Scientist: The target is the ferric uptake regulation protein from Bacteroides sp. CAG:927: MHIINKHDRIISMLTAAGIRLSHQRMAILQYLLDHNTHPTVADIYDHLHPEFPTLSRTTVYNTLKLLVESGAVTQLDIDTESAHYDADLSPHAHFLCRCCRRVFDVPLPSHPLEVPQGFTTDSVSISYHGLCPSCAKDTLLN

The starting antibody Fv, with heavy (HC) and light (LC) chains each numbered sequentially, is: VH: QVQLQQSGAELMKPGASVKISCKSTGYNFTSGSMEWIKQRPGHGLEWIGEINAKAGLANYNEKFKGKATFTADTSSNTAYMQLSSLTFEDSAVYYCARQPDDYSVFGLAYWGQGTSVTVSS VL: DIVMTQSPSSLSASLGGRVTITCKASQDIGKALGWYQHRPGKGPRLLIHYASKLLPGIPSRFSGGGSGRDYSFNISNLEPEDIATYYCLQDDDALTFGGGTKLEIK

Structure prediction before any mutation:
Amino acid sequence: MHIINKHDRIISMLTAAGIRLSHQRMAILQYLLDHNTHPTVADIYDHLHPEFPTLSRTTVYNTLKLLVESGAVTQLDIDTESAHYDADLSPHAHFLCRCCRRVFDVPLPSHPLEVPQGFTTDSVSISYHGLCPSCAKDTLLN
Amino acid sequence: QVQLQQSGAELMKPGASVKISCKSTGYNFTSGSMEWIKQRPGHGLEWIGEINAKAGLANYNEKFKGKATFTADTSSNTAYMQLSSLTFEDSAVYYCARQPDDYSVFGLAYWGQGTSVTVSS
Amino acid sequence: DIVMTQSPSSLSASLGGRVTITCKASQDIGKALGWYQHRPGKGPRLLIHYASKLLPGIPSRFSGGGSGRDYSFNISNLEPEDIATYYCLQDDDALTFGGGTKLEIK
């Protein structure tokens, strides 16, 4: 169940989102599943465009939008300059480095977050802003 | 058994609007997109666009932007295409079609019977 | 947009004969191509998908092949019911039909 599962998983995710199967759209989702770098639309477009010269940024954006609406992909609004996308749906938090602008996975806090009585919570997202270890080290050395 | 049942023929005047329906039975309406195809006499088949039935988001062939508008009603399993500002060039047979949700088939295996639209003064 | 160039635009052949139809894509479409039969008064019918795979119930006298940009479709042992217009369709991006091939039996 190793080779067929990934290809079949991609097809299943696209069809569950109501997305017509196409080679370009499968490649978009495959990129997300193969990379945990929290890419932007631009990152995905730049990677795929050499292989797919007729690929548009609009196709990338629309495919990602539908995947987010279906729940297969998460849109991260942690970076005010660009949306990032994450296909890892396991519980975790994100860290934005203000220096390198990379988004990292970090563990959830060990203590439960409390909401005042009477609120109905539909979702929780936890985001950190600061410096990653590499950029923090470079700052201290300067 | 999958069926795509389209609304009946329409005789229209230039400048009017028309709305064509395509009802799905035997298929999970929200598991795929609905494609719309134009067949004009003496011309081949031409893709108008598609609608994501689950999200209601449409993607149009650039040639048909402003001409066609897609909607979907998940409560009735029916997709709609509205054609606006009709001209004689809009006289055609219009098909709805769907890709099956079978992993082994990429093509449009399910087609409606077609809806003839005739635009005449 | 991907352009599909289909040839020939029309064919005339004898019963029991063989015909070949070709489609050339403007770019590599990775076998994302289907062949459709369109008889007058009926909706189009998908015969072949993924360039060469017959749908269930389609006679084996229909066949397809090709890869990259160049694709072919063959009908052998022509029967009267094969009178139709045939289209290729690329389904890798925005759907694009070839110009069609009108088949007549002489």
């Amino acid at each position: 169940m190793h080779i067929i599962n990934k290809h079949d998983r991609i097809i299943s995710m696209l069809t569950a989102a109501g997305i017509r199967l196409s080679h370009q759209r499968m490649a978009i989702l495959q990129y997300l599943l193969d990379h945990n770098t929290h890419p932007t639309v631009a990152d995905i477009y730049d990677h795929l465009h050499p292989e797919f010269p007729t690929l548009s940024r609009t196709t990338v954006y629309n495919t990602l939008k539908l995947l987010v609406e279906s729940g297969a992909v998460t849109q991260l609004d942690i970076d005010t300059e660009s949306a990032h996308y994450d296909a890892d749906l396991s519980p975790h938090a994100h860290f934005l480095c203000r220096c390198c602008r990379r988004v990292f996975d970090v563990p959830l806090p060990s203590h439960p977050l409390e909401v005042p009585q009477g609120f109905t919570t539909d979702s929780v997202s936890i985001s950190y802003h600061g410096l990653c270890p590499s950029c923090a080290k470079d700052t201290l050395l300067n | 058994q999958v069926q795509l049942q389209q609304s009946g023929a329409e005789l229209m005047k230039p400048g009017a609007s028309v709305k064509i329906s395509c009802k799905s039975t035997g298929y999970n309406f929200t598991s795929g997109s609905m494609e719309w195809i134009k067949q004009r006499p003496g011309h081949g088949l031409e893709w108008i666009g598609e609608i994501n039935a689950k999200a209601g988001l449409a993607n149009y062939n650039e040639k048909f932007k402003g001409k066609a508008t897609f909607t979907a009603d998940t409560s009735s399993n029916t997709a709609y295409m509205q054609l606006s500002s009709l001209t004689f060039e809009d006289s055609a047979v219009y098909y709805c079609a769907r890709q099956p949700d079978d992993y082994s088939v990429f093509g449009l295996a399910y087609w409606g019977q077609g809806t003839s639209v005739t635009v005449s003064s | 947009d991907i352009v599909m160039t289909q040839s020939p635009s029309s064919l005339s052949a004898s019963l029991g004969g063989r015909v070949t139809i070709t489609c050339k894509a403007s770019q590599d479409i990775g076998k994302a191509l289907g062949w459709y039969q369109h008889r007058p008064g009926k909706g189009p019918r998908l015969l072949i998908h993924y360039a060469s795979k017959l749908l269930p119930g389609i006679p084996s006298r229909f066949s397809g092949g090709g890869s990259g940009r160049d694709y072919s479709f063959n009908i052998s042992n022509l029967e009267p019911e094969d009178i139709a217009t045939y289209y290729c369709l690329q389904d890798d991006d925005a759907l694009t039909f070839g110009g069609g091939t009108k088949l007549e039996i002489k």

Colleague: All the structures and binding outcomes here are computed predictions, not measurements.

Scientist: What happens to affinity with LC Asp92Asn?

Colleague: Predicted affinity rises, and this becomes the working design. In CDR-L3, the aspartate hydrogen-bonds to the backbone of target His23 and Gln24 and rests against His23. Asparagine instead hydrogen-bonds to and packs against Gln24, keeping the backbone bond to target Ser22. A neutral amide, able to donate and accept hydrogen bonds, may suit this spot better.

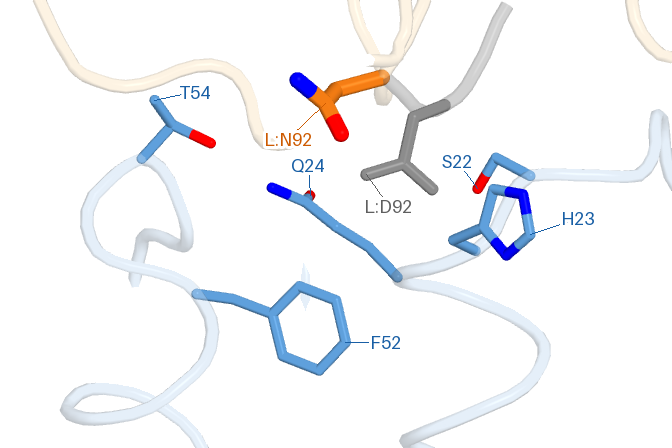
LC Asp92Asn near target Ser22, His23 and Gln24, with the old side chain gray, the new one orange and target residues blue. Here and below, any dashes link polar atoms that lie close in one sampled model; the description keeps to bonds found in a majority of the models.

Scientist: What is the net effect of LC Asp93Ala next door?

Colleague: A large predicted loss, with no reliable bound pose. The aspartate forms a salt bridge with target Arg25 and a hydrogen bond with Thr59, while its backbone bonds to Arg20. Alanine's methyl can make neither side-chain interaction, which probably explains the loss.

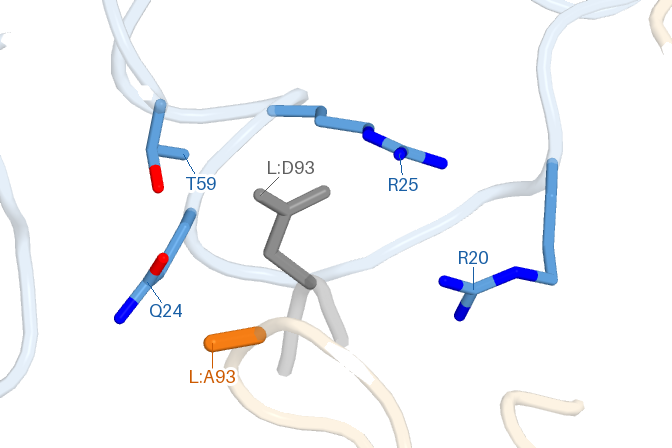
LC Asp93Ala laid onto the earlier pose, near target Arg20, Gln24, Arg25 and Thr59.

Scientist: Is HC Asn52Asp expected to enhance or reduce affinity?

Colleague: It is expected to reduce it sharply, and no convincing complex emerges. This CDR-H2 asparagine hydrogen-bonds to the backbone of target Ala17 and Gly18 and lies against Gly18 and Leu66. Aspartate has nearly the same shape but lacks the amide donor, so it would likely put a charge against backbone carbonyls.

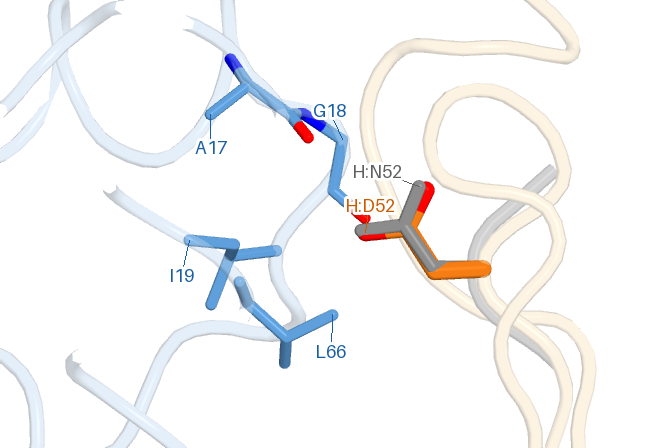
HC Asn52Asp laid onto the earlier pose, near target Ala17, Gly18, Ile19 and Leu66.

Scientist: I only have budget for variants that improve binding. Does LC Gly30Gln qualify?

Colleague: It does; predicted binding goes up, so we carry it forward. The CDR-L1 glycine has no lasting contact with the target. Glutamine reaches across to hydrogen-bond with the backbone of target Glu51 and lean on Phe52, apparently extending the interface.

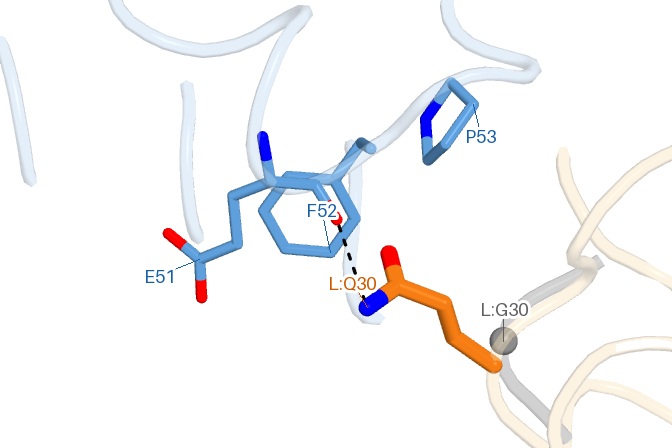
LC Gly30Gln beside target Glu51, Phe52 and Pro53.

Scientist: How does affinity respond to HC Asn52His with LC Gln27Lys/Asn92Arg?

Colleague: Predicted affinity falls steeply, leaving no trustworthy pose. The edits replace HC Asn52, with its bonds to the target backbone, LC Gln27, which sits against target Thr54, and LC Asn92, which sits against target Gln24. Extra bulk, or added positive charge near an arginine-bearing surface, could be responsible, but no edit can be singled out.

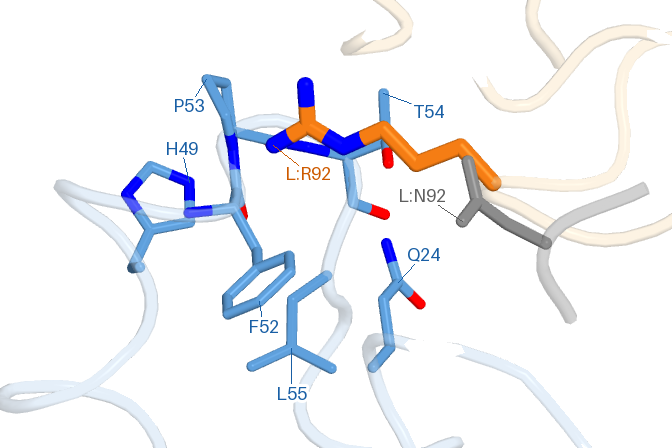
LC Asn92Arg laid onto the earlier pose, near target Gln24, Phe52 and Thr54.

Scientist: What is the net effect of LC Ala32Tyr?

Colleague: A net loss in predicted binding. The CDR-L1 alanine makes no consistent contact, and tyrosine reaches target His23. However, HC Phe106 and LC Tyr50 lose their packing on that histidine, and LC Gln27 leaves target Thr54. The ring seems to displace more than it adds.

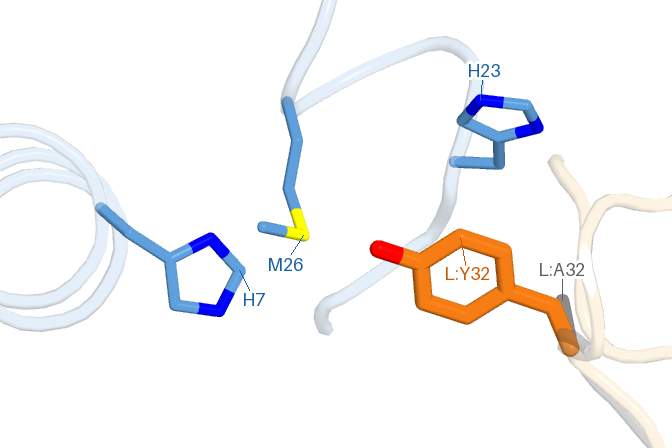
LC Ala32Tyr near target His7, His23 and Met26, with the old binder laid onto the new pose.

Scientist: Should we expect HC Tyr103Lys to be enhancing or reducing?

Colleague: Neither, by the prediction, so tyrosine stays. It packs against target Ile11 from CDR-H3, while lysine touches Ile11, Thr15 and Leu21. Lysine's long hydrocarbon stem can plausibly stand in for the ring, but touching more residues brings no clear gain.

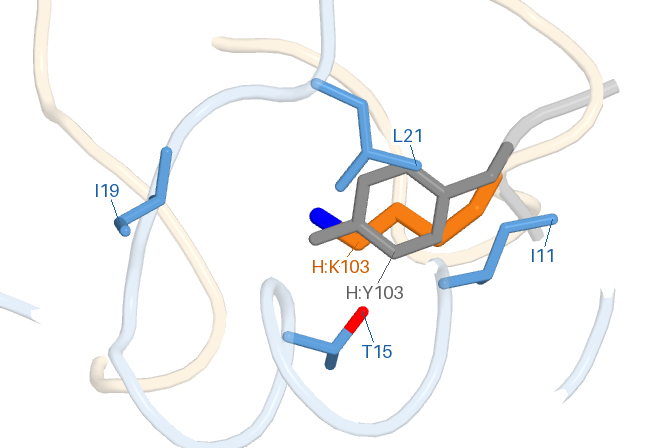
HC Tyr103Lys near target Ile11, Thr15, Ile19 and Leu21.

Scientist: Does HC Asn59Gln earn a place in my budget?

Colleague: It doesn't; predicted binding is flat, and the working design is unchanged. The CDR-H2 asparagine has no steady partner, and the longer glutamine only grazes target Arg25 and Asn62, presumably too lightly to matter.

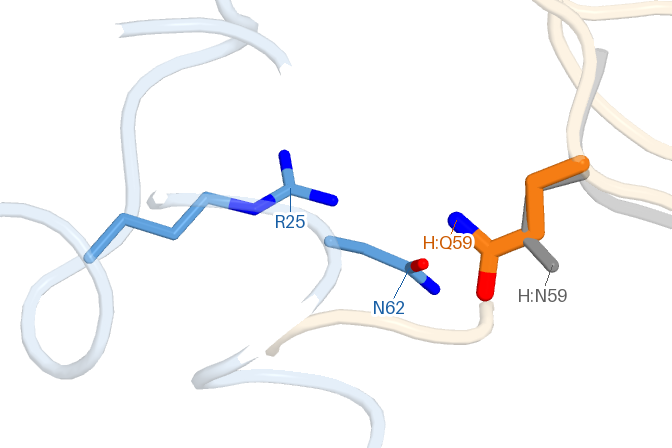
HC Asn59Gln near target Arg25 and Asn62.

Scientist: What happens to affinity with HC Phe106Met?

Colleague: Predicted affinity holds steady, and we keep phenylalanine. From CDR-H3 it covers target Leu21, Ser22, His23 and Met26. Methionine retains all but Met26, while HC Tyr103 picks up target His7. A flexible hydrophobic side chain appears to serve about as well as an aromatic one.

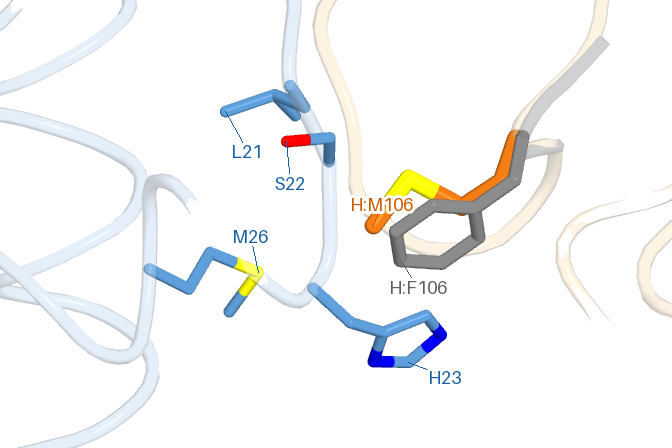
HC Phe106Met beside target Leu21, Ser22, His23 and Met26.

Scientist: What is the net effect of HC Gly32His/Ala55Leu/Asn59Gln?

Colleague: A net gain in predicted binding, and all three edits enter the working design. In CDR-H2, Ala55 only brushes target Leu66 and Glu69, whereas leucine nestles against Ala17, Ile19, Leu66, Glu69 and Ser70, a largely nonpolar patch. HC Gln59 now hydrogen-bonds to target Arg25 and the Asn62 backbone, and packs on Asn62 and Leu66. In CDR-H1, His32 skims target Gly18, as glycine does.

Nearby, HC Ser33 gains a backbone bond to target Gly18, though HC Asn52 and Gln99 give up some packing. Leucine is an attractive explanation, and glutamine alone makes no predicted difference, but the credit belongs to the combination.

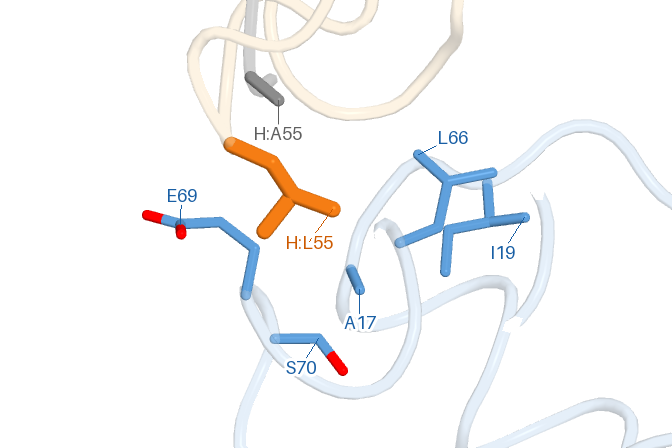
HC Ala55Leu among target Ala17, Ile19, Leu66, Glu69 and Ser70.

Scientist: Is HC Asn52Ala expected to enhance or reduce affinity?

Colleague: It is expected to reduce it. The hydrogen bonds to the backbone of target Ala17 and Gly18 vanish, leaving a faint touch on Gly18. HC Ser33 also loses a bond to target Gly18, and HC Gln59 its bond to target Arg25. New bonds from LC Gln27 and Gln30 evidently don't compensate. Together with the aspartate result, this suggests the amide donor matters.

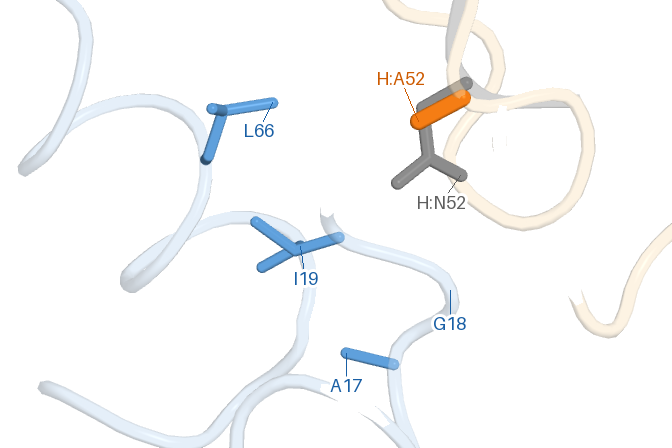
HC Asn52Ala near target Ala17, Gly18, Ile19 and Leu66.

Scientist: On my budget, does HC Glu50His qualify?

Colleague: It doesn't; predicted binding drops heavily, and the complex can't be placed with confidence. This CDR-H2 glutamate forms salt bridges with both target Arg20 and Arg25. A mostly neutral histidine would probably leave those arginines short of a negative partner.

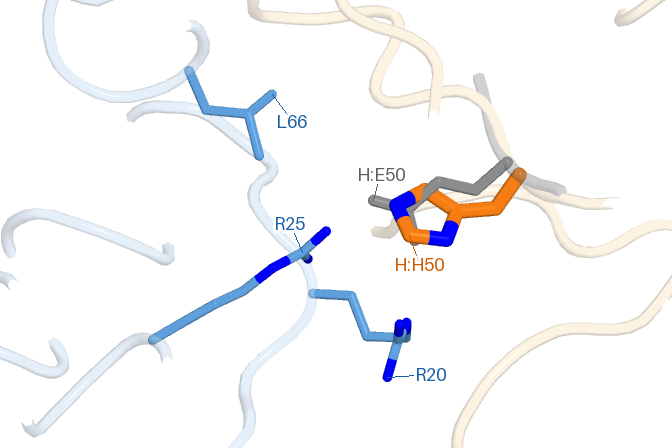
HC Glu50His laid onto the earlier pose, near target Arg20, Arg25 and Leu66.

Scientist: What does HC Leu55Val/Leu57Asn/Tyr103Ile do to affinity?

Colleague: Predicted affinity falls a long way. Of the target patch that Leu55 covers, valine keeps only Glu69. At HC position 57, asparagine retains target Leu66 but loses Glu69. At HC position 103, where tyrosine now spans target Ile11, Thr15 and Leu21, isoleucine reaches only Ile11. HC Ser33 and Gln59 lose hydrogen bonds too. Thinner packing is the likely cause, though the edits' shares can't be separated.

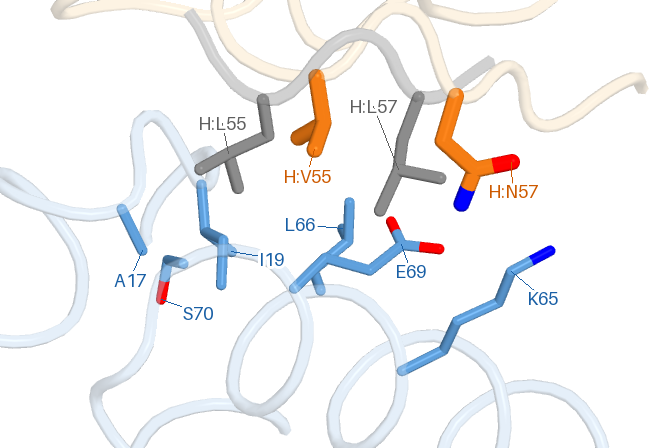
HC Leu55Val/Leu57Asn near target Ala17, Ile19, Leu66, Glu69 and Ser70.

Scientist: And the net effect of HC Leu55Glu?

Colleague: A large net loss in predicted binding. Glutamate still touches target Leu66 and Glu69, but gives up Ala17, Ile19 and Ser70 and brings its negative charge close to that of Glu69. HC Ser33 and Gln59 again lose bonds to the target backbone. Repulsion and lost hydrophobic contact probably both contribute.

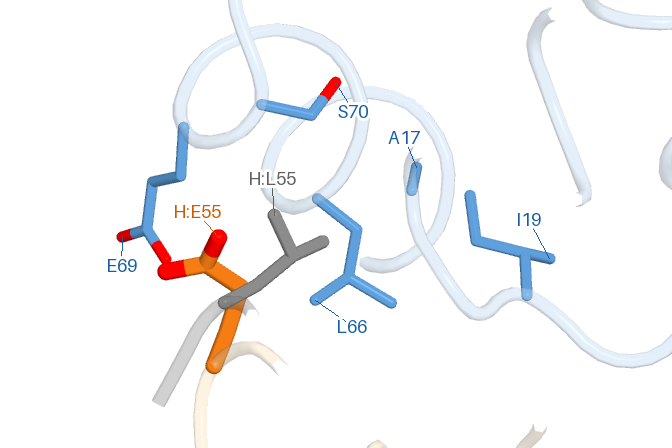
HC Leu55Glu among target Ala17, Ile19, Leu66, Glu69 and Ser70.

Scientist: Which design comes out best overall?

Colleague: The one carrying LC Gly30Gln/Asp92Asn and HC Gly32His/Ala55Leu/Asn59Gln. It is predicted to bind far better than the starting antibody, with a confidently modelled interface.

Its sequence is: VH: QVQLQQSGAELMKPGASVKISCKSTGYNFTSHSMEWIKQRPGHGLEWIGEINAKLGLAQYNEKFKGKATFTADTSSNTAYMQLSSLTFEDSAVYYCARQPDDYSVFGLAYWGQGTSVTVSS VL: DIVMTQSPSSLSASLGGRVTITCKASQDIQKALGWYQHRPGKGPRLLIHYASKLLPGIPSRFSGGGSGRDYSFNISNLEPEDIATYYCLQDNDALTFGGGTKLEIK

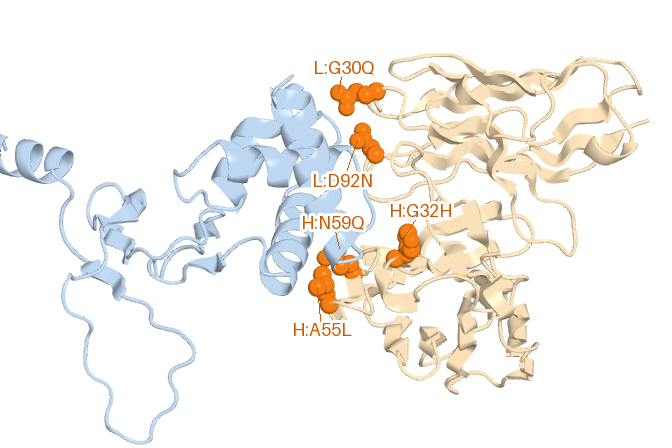
The final complex, with the target pale blue, the binder pale orange and side chains that differ from the start as orange spheres.

Scientist: So what does this target want from a binder?

Colleague: The predictions favor acidic side chains around target Arg20 and Arg25: HC Glu50 pairs with both, HC Glu35 with Arg20, and LC Asp93 with Arg25. They favor an amide at HC position 52 for the backbone of target Ala17 and Gly18, and leucine at HC position 55 for the patch around target Ile19 and Leu66, with HC Leu57 and Gln59 alongside. Neutral amides also suit LC positions 92 and 30, facing target Gln24 and Glu51. HC positions 103 and 106 are more forgiving, each accepting a long, flexible substitute without predicted gain.

The predictions argue against removing the carboxylates of HC Glu50 or LC Asp93, replacing HC Asn52, putting an acid at HC position 55 beside target Glu69, or crowding target His23 with a bulky ring at LC position 32.